The target is the OCT domain of the GTPase Obg from Lacticaseibacillus casei: YKYQPEPALKVTRDSDGTFVLTGDKIERAFKMANLDHEDGAMRFARQLRSMGVDDALRDAGAESGDLVAIDDFTFEFVE

The starting binder is an antibody Fv: VH: EVQLVESGAEVKKPGSSVKVSCKASGDTFSDYAFSWVRQAPGQGLEWMGGIIPIRGTANYAQKFQGRVTITADESTSTAYMELSSLRSEDTAVYYCARDNGPLLEFFFSRFALDVWGQGTTVTVSS VL: QSALTQPASVSGSLGQSVTISCTGSSSGISNIIQVSWYQQHPGKAPNLMIYDKNRSSGVSNRFSGSKSGNTASLTISGLQAEDEADYYCSSYRGKGRIVFGGGTKLTVL

Folding the sequences together gives this model.
Amino acid sequence: YKYQPEPALKVTRDSDGTFVLTGDKIERAFKMANLDHEDGAMRFARQLRSMGVDDALRDAGAESGDLVAIDDFTFEFVE
Amino acid sequence: EVQLVESGAEVKKPGSSVKVSCKASGDTFSDYAFSWVRQAPGQGLEWMGGIIPIRGTANYAQKFQGRVTITADESTSTAYMELSSLRSEDTAVYYCARDNGPLLEFFFSRFALDVWGQGTTVTVSS
Amino acid sequence: QSALTQPASVSGSLGQSVTISCTGSSSGISNIIQVSWYQQHPGKAPNLMIYDKNRSSGVSNRFSGSKSGNTASLTISGLQAEDEADYYCSSYRGKGRIVFGGGTKLTVL
Repeated sequence: YKYQPEPALKVTRDSDGTFVLTGDKIERAFKMANLDHEDGAMRFARQLRSMGVDDALRDAGAESGDLVAIDDFTFEFVE
Repeated sequence: EVQLVESGAEVKKPGSSVKVSCKASGDTFSDYAFSWVRQAPGQGLEWMGGIIPIRGTANYAQKFQGRVTITADESTSTAYMELSSLRSEDTAVYYCARDNGPLLEFFFSRFALDVWGQGTTVTVSS
Repeated sequence: QSALTQPASVSGSLGQSVTISCTGSSSGISNIIQVSWYQQHPGKAPNLMIYDKNRSSGVSNRFSGSKSGNTASLTISGLQAEDEADYYCSSYRGKGRIVFGGGTKLTVL
């Protein structure tokens, strides 16, 4: 039983064209986020940027207004 | 607490234009999305378009593309909706409304209109 | 652009429960994303009740939203006379666009 590296960040698209973000780090950040409060949402947004989520979305072809999902949370990418 | 105050009622002739203003009181204008929603007498709600003032980019419902222009003035915390080539079926109450989530870094979420203006009645008659 | 279908009217007796449905298009590309529910009394602006899975501030816990497949539902329990109003669902359609359902008139008997 060999150790396998955890995915850092993976961007895929679903059938509707929504960009889907997966990876252990981003999923943990989402689970810890307090998105019901503006301060918690701002902290989460900064964590995503520090993980390079904005760059990964651009590299995957995302444009302003495109939908992005992490688990059951959906947001609009804005440049 | 934020409030949205719209300009007063208007009576217009067919073929003319109307421009409705929506002033946001408080400190939460530039980072929020604002929508324009109209309601003809006895009818349902109809989304016309919206804007995020800090980005300046407006989006419009296909039905109104080419007739509606939505702008924002950050210095006065005021959004505007201009509807041209008015017809009698444009008689309606025009609401401005604010989305409940601000722009955060590189994303915007929560497309729910939590603050509404009082509505502006526009009557189009000959 | 996809429509949202609501029943034109529903009714219920004081103290009972009603459910109002909001169904996306049957064209196979309909998405129900971030569904919200608004209450509107005659002559008044709409009032946000539910956004996604959350109640808006100050909204009674008698109001709840749910979603299954391509249908969202608003359930109102313990019906009161002041619940008599028009109810609209809305859904996000990407690119900043929002679509409303046709509205449902709730009559409290």

The site spans a helical stretch of the target, from E38 to R58, and neighboring strands and loops, including D14 to V20 and E63 to E79. HC and LC mark the binder's heavy and light chains, each numbered sequentially. Every structure and outcome here is computed, so a model's assessment of the interface, rather than an assay, decides how each mutant fares.

If HC Y32R were made in CDR-H1, would predicted binding suffer? The starting design has no reliable placement on the target, so the tyrosine's contacts are unknown.

No, it would hold steady. The mutant's placement is also uncertain, leaving no contacts to interpret, and the swap is dropped.

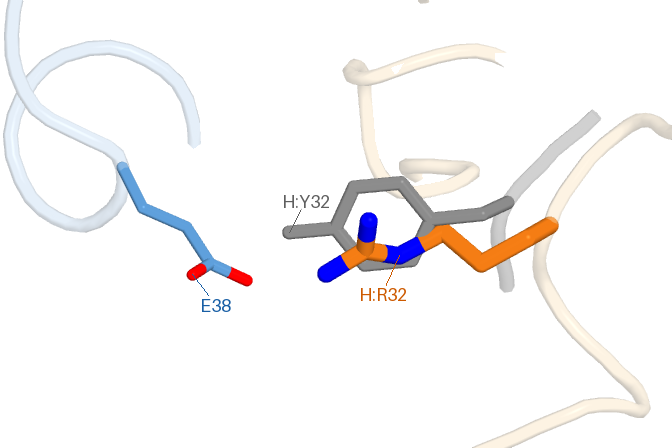
HC Y32R is shown with target E38, with the old side chain gray, the new one orange and the target blue, as in all the close-ups. Throughout, dashed lines are the polar contacts of just the one model drawn; some don't hold up in repeat predictions, and the text doesn't count them.

Would HC P102R, which replaces a CDR-H3 proline whose contacts are likewise unknown, make predicted binding worse or better?

Better. The arginine lies against target E38 and forms a salt bridge with it, which may help settle the loop against the helix. Losing proline's rigidity could also contribute. This mutant becomes the best design so far.

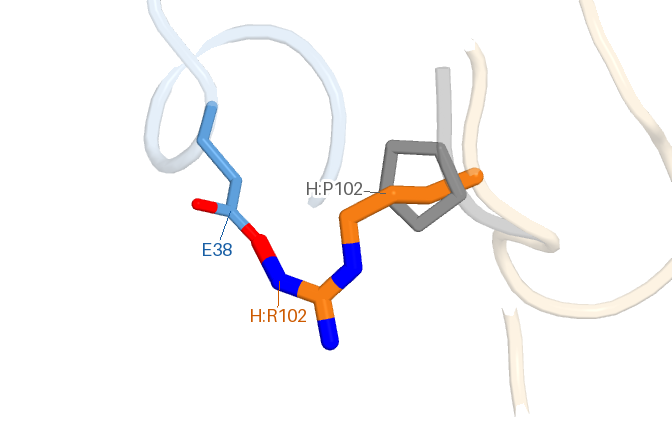
HC P102R is shown with target E38.

HC F108, in CDR-H3, hydrogen-bonds to target E76 backbone to backbone. Does HC F108L cost anything in modelled binding?

No cost; it holds. Leucine keeps the backbone bond, which suggests that the aromatic ring adds little here. The swap is not kept.

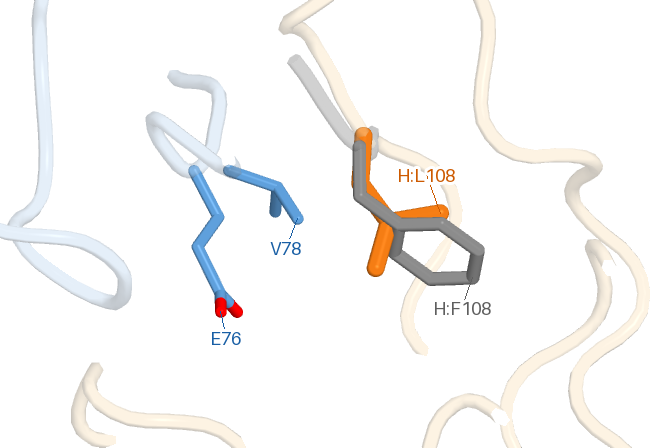
HC F108L is shown with target E76 and V78.

HC F107 rests against target A45, L48 and F75. Would HC F107S be expected to bind less well than the best design so far?

Yes, far less well. The model can no longer place the binder with confidence. The ring probably anchors CDR-H3 in a hydrophobic patch between helix and strand, which a small, polar serine cannot fill. Phenylalanine stays.

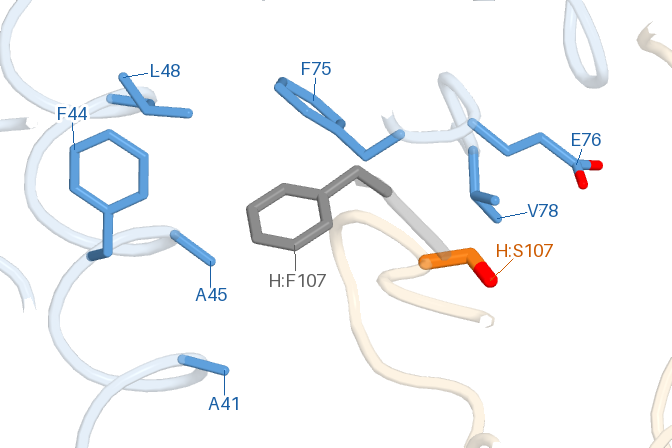
HC F107S is shown with target residues including A45, L48 and F75.

HC F106 touches target L48, R49, V53, D54 and F77, and pairs with the backbone of V78. Does HC F106W hurt predicted binding?

No, it is essentially unchanged. Tryptophan keeps those contacts, reaches target A45 and F75, and hydrogen-bonds to the A45 backbone. CDR-L1 gains bonds to target D14 and D16, but HC R102 and HC L104 lose packing against the helix. Gains and losses may cancel, and the swap is set aside.

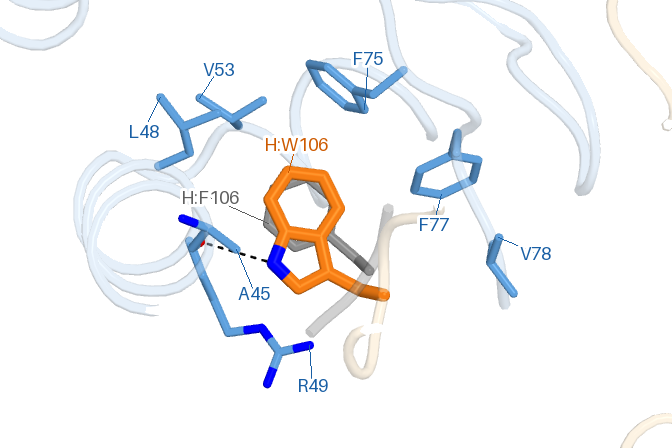
HC F106W is shown with target residues including A45, R49, F75 and F77.

If HC F108I were made, where phenylalanine offers only its backbone bond to target E76, would computed binding suffer?

No, it would improve. Isoleucine keeps the bond and also packs against target E76 and V78. Since leucine brings no gain, shape seems to matter: isoleucine branches close to the backbone, which favors the extended form needed to pair with a strand. The swap is carried forward with HC P102R.

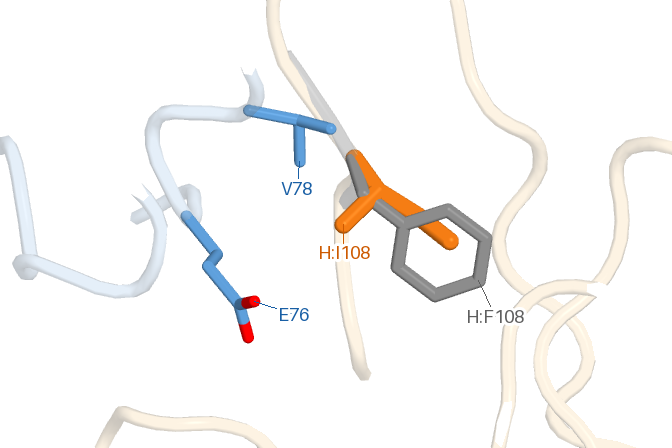
HC F108I is shown with target E76 and V78.

Would HC F106N, giving up the ring that touches target L48, R49, V53, D54 and F77, make modelled binding worse or better?

Better. Asparagine retains the contact with target F77 and the backbone pairing with V78, and adds a side-chain hydrogen bond to the V78 backbone. Next door, HC F107 leaves target A45 and reaches V53 and L57. A smaller, polar residue may both secure the strand pairing and give that ring room to settle. The swap is kept.

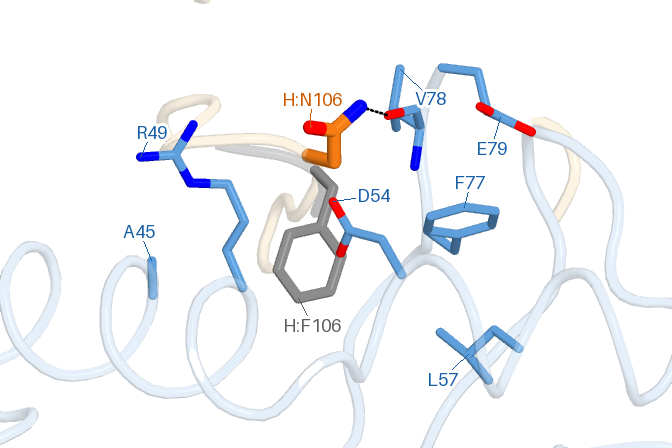
HC F106N is shown with target residues including D54, L57, F77 and V78.

HC R102 forms a salt bridge with target E38. Does HC R102H cost any predicted binding?

No, it holds. Histidine lies against target E38 and hydrogen-bonds to it, so a polar partner may serve here without a full salt bridge. With nothing gained overall, arginine stays.

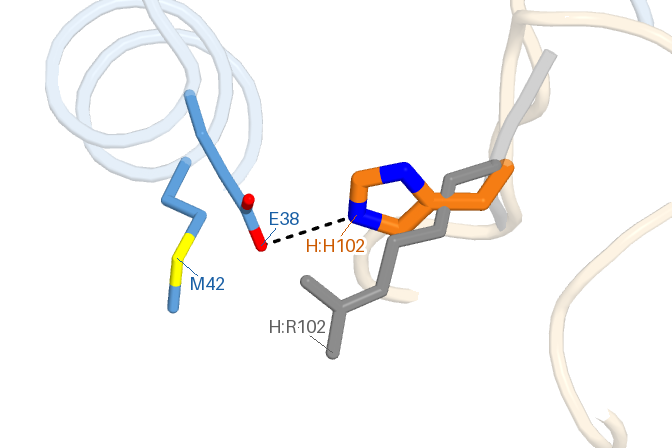
HC R102H is shown with target E38 and M42.

LC Y92, in CDR-L3, leans on target L67 and hydrogen-bonds to E76. Would LC Y92I be predicted to bind less well than the best design so far?

No, about as well. Isoleucine loses the hydrogen bond and only grazes target L67. Either the tyrosine's contacts matter little, or new bonds from HC R55 and HC N106 to the target's tail compensate. The swap is dropped.

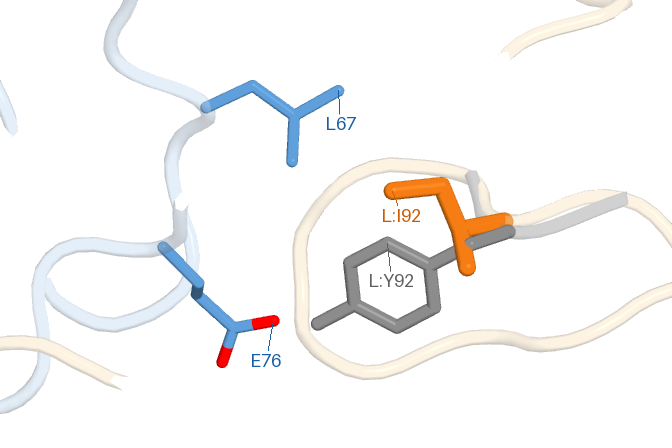
LC Y92I is shown with target L67 and E76.

HC R110, in CDR-H3, makes a salt bridge with target E76. Does HC R110N hurt computed binding?

Yes, badly. Asparagine, shorter and uncharged, finds no lasting contact with the target, and CDR-H2 loses contacts with target V78 and E79. The salt bridge probably helps hold the wider interface in position. Arginine is retained.

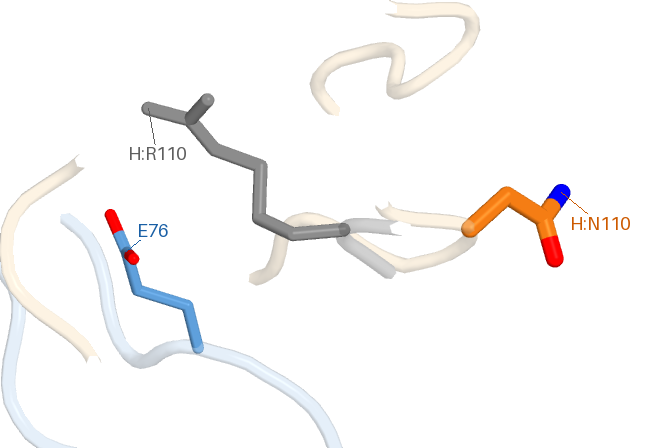
HC R110N is shown with target E76.

HC R55, in CDR-H2, lies along target V78 and E79 and hydrogen-bonds to the E79 backbone. If HC R55F were made, would predicted binding suffer?

Yes, it would. Phenylalanine still touches target V78 but loses E79. The acidic end of the target chain likely prefers a positive hydrogen-bond donor to a nonpolar ring, and the swap is discarded.

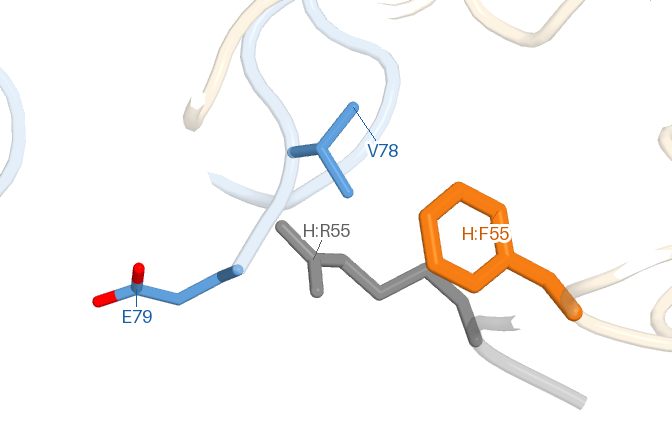
HC R55F is shown with target V78 and E79.

HC I108 both packs against target E76 and bonds to its backbone. Would HC I108A make expected binding worse or better?

Much worse. The backbone bond survives, but the packing goes, along with CDR-H2 contacts at target V78 and E79. Taken with phenylalanine and leucine, this suggests that the backbone bond is best supported by a bulky side chain branched near its base. Isoleucine stays.

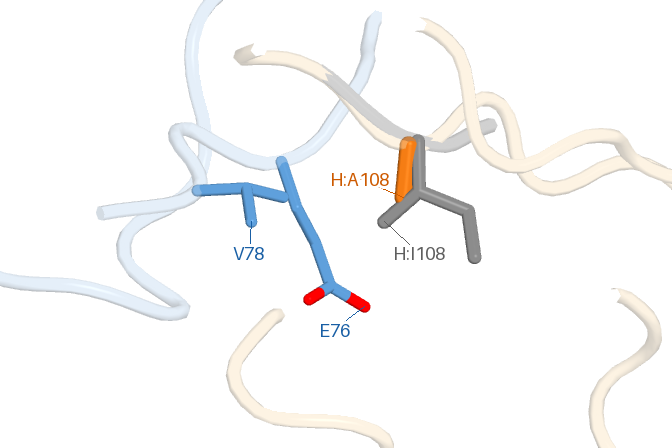
HC I108A is shown with target E76 and V78.

LC S30, in CDR-L1, has no consistent contact with the target. Does LC S30R cost anything in predicted binding?

No, it gains a little. Arginine forms a salt bridge with target D14, while its backbone hydrogen-bonds to D16. A long, positive side chain plausibly suits this acidic patch, and the swap joins the best design so far.

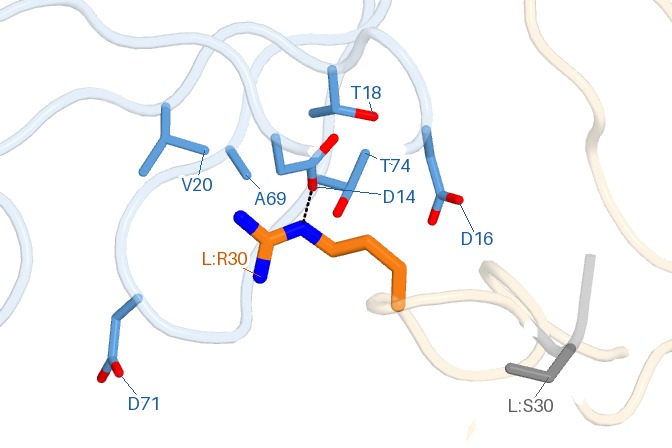
LC S30R is shown with target residues including D14 and D16, with the old binder laid onto the new pose.

HC N106 now touches target D54 and F77 and bonds to the V78 backbone through both its side chain and its own backbone. Would HC N106F be expected to bind less well than the best design so far?

Yes, less well. The restored ring regains target L48, R49 and V53 but cannot make the side-chain hydrogen bond, and HC F107 trades target L48 for A45. Broader packing here seems to be worth less than the polar bond and the neighboring ring's fit. Asparagine remains.

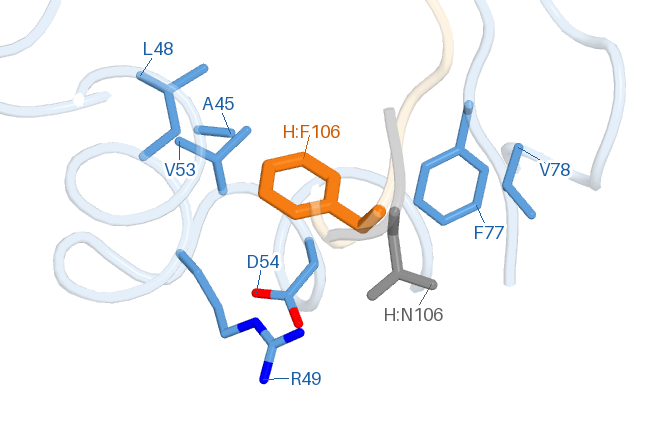
HC N106F is shown with target residues including L48, R49, V53 and V78.

HC D99, in CDR-H3, makes no stable contact with the target. Does HC D99R hurt modelled binding?

No, it is about the same. The new arginine forms a salt bridge with target E76, while HC R110 gives up its own and bonds to the backbone of target L35 and D36. One arginine appears simply to stand in for the other, and the swap is not adopted.

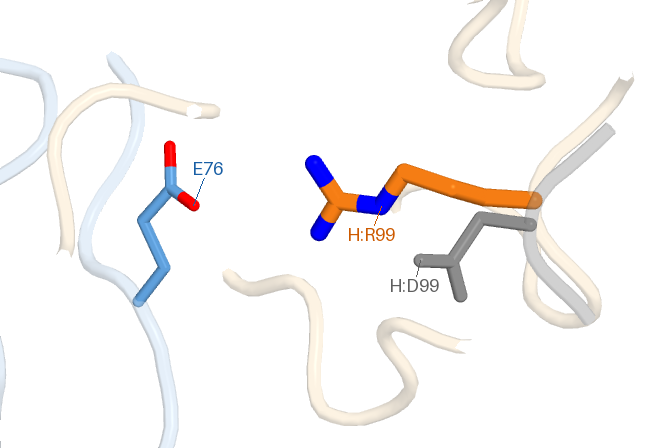
HC D99R is shown with target E76.

If HC R110K were made, replacing the arginine that bridges to target E76 with another positive residue, would predicted binding suffer?

Yes, severely. Lysine bonds to the backbone of target D36 instead of pairing with E76, and HC F107 and HC I108 lose some packing. Charge alone seems insufficient: arginine's reach and flat, branched tip probably fit target E76 as neither lysine nor asparagine can. Arginine stays.

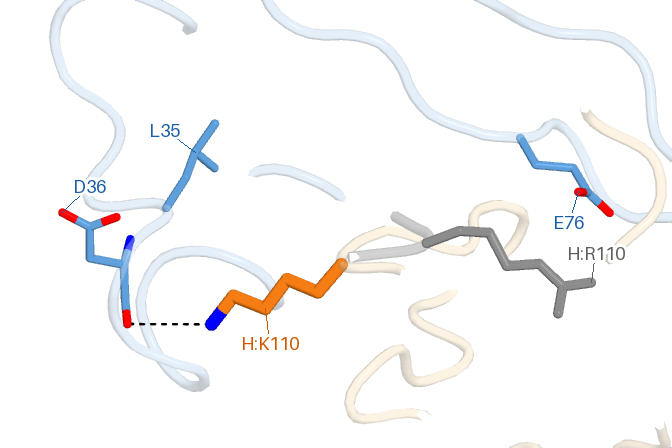
HC R110K is shown with target L35, D36 and E76.

The best design overall carries HC P102R/F106N/F108I and LC S30R: VH: EVQLVESGAEVKKPGSSVKVSCKASGDTFSDYAFSWVRQAPGQGLEWMGGIIPIRGTANYAQKFQGRVTITADESTSTAYMELSSLRSEDTAVYYCARDNGRLLENFISRFALDVWGQGTTVTVSS VL: QSALTQPASVSGSLGQSVTISCTGSSSGIRNIIQVSWYQQHPGKAPNLMIYDKNRSSGVSNRFSGSKSGNTASLTISGLQAEDEADYYCSSYRGKGRIVFGGGTKLTVL

It is predicted to bind far better than the starting design, with moderate confidence in the modelled interface.

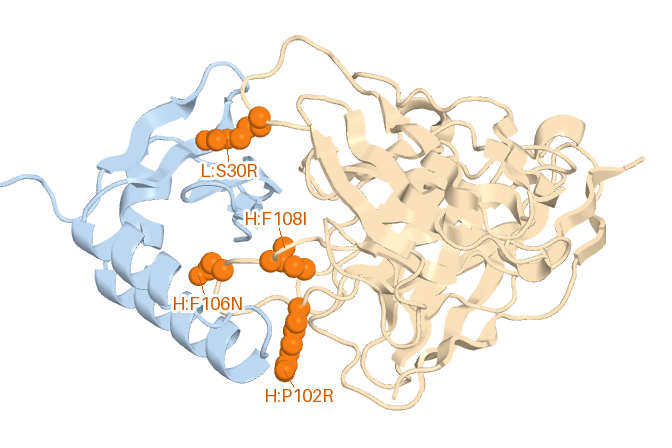
The final complex is shown with the target pale blue, the binder pale orange and the side chains that differ from the start as orange spheres.

What does this target want from a binder?

The predictions favor a CDR-H3 that pairs with the target backbone at E76 and V78 and sets a large hydrophobic ring, HC F107, among target L48, V53, L57, F75 and F77. Flanking that ring, they prefer a small hydrogen-bonding asparagine at HC 106 and a branched isoleucine at HC 108.

Around this core, they favor arginines facing the target's acidic residues: HC R110 at E76, HC R55 at E79, HC R102 at E38 (where histidine does about as well) and, for a slight gain, LC R30 at D14. They argue most strongly against serine at HC 107, alanine at HC 108, and asparagine or even lysine at HC 110, and also against trading the hydrogen bonds at HC 55 or HC 106 for a phenylalanine ring.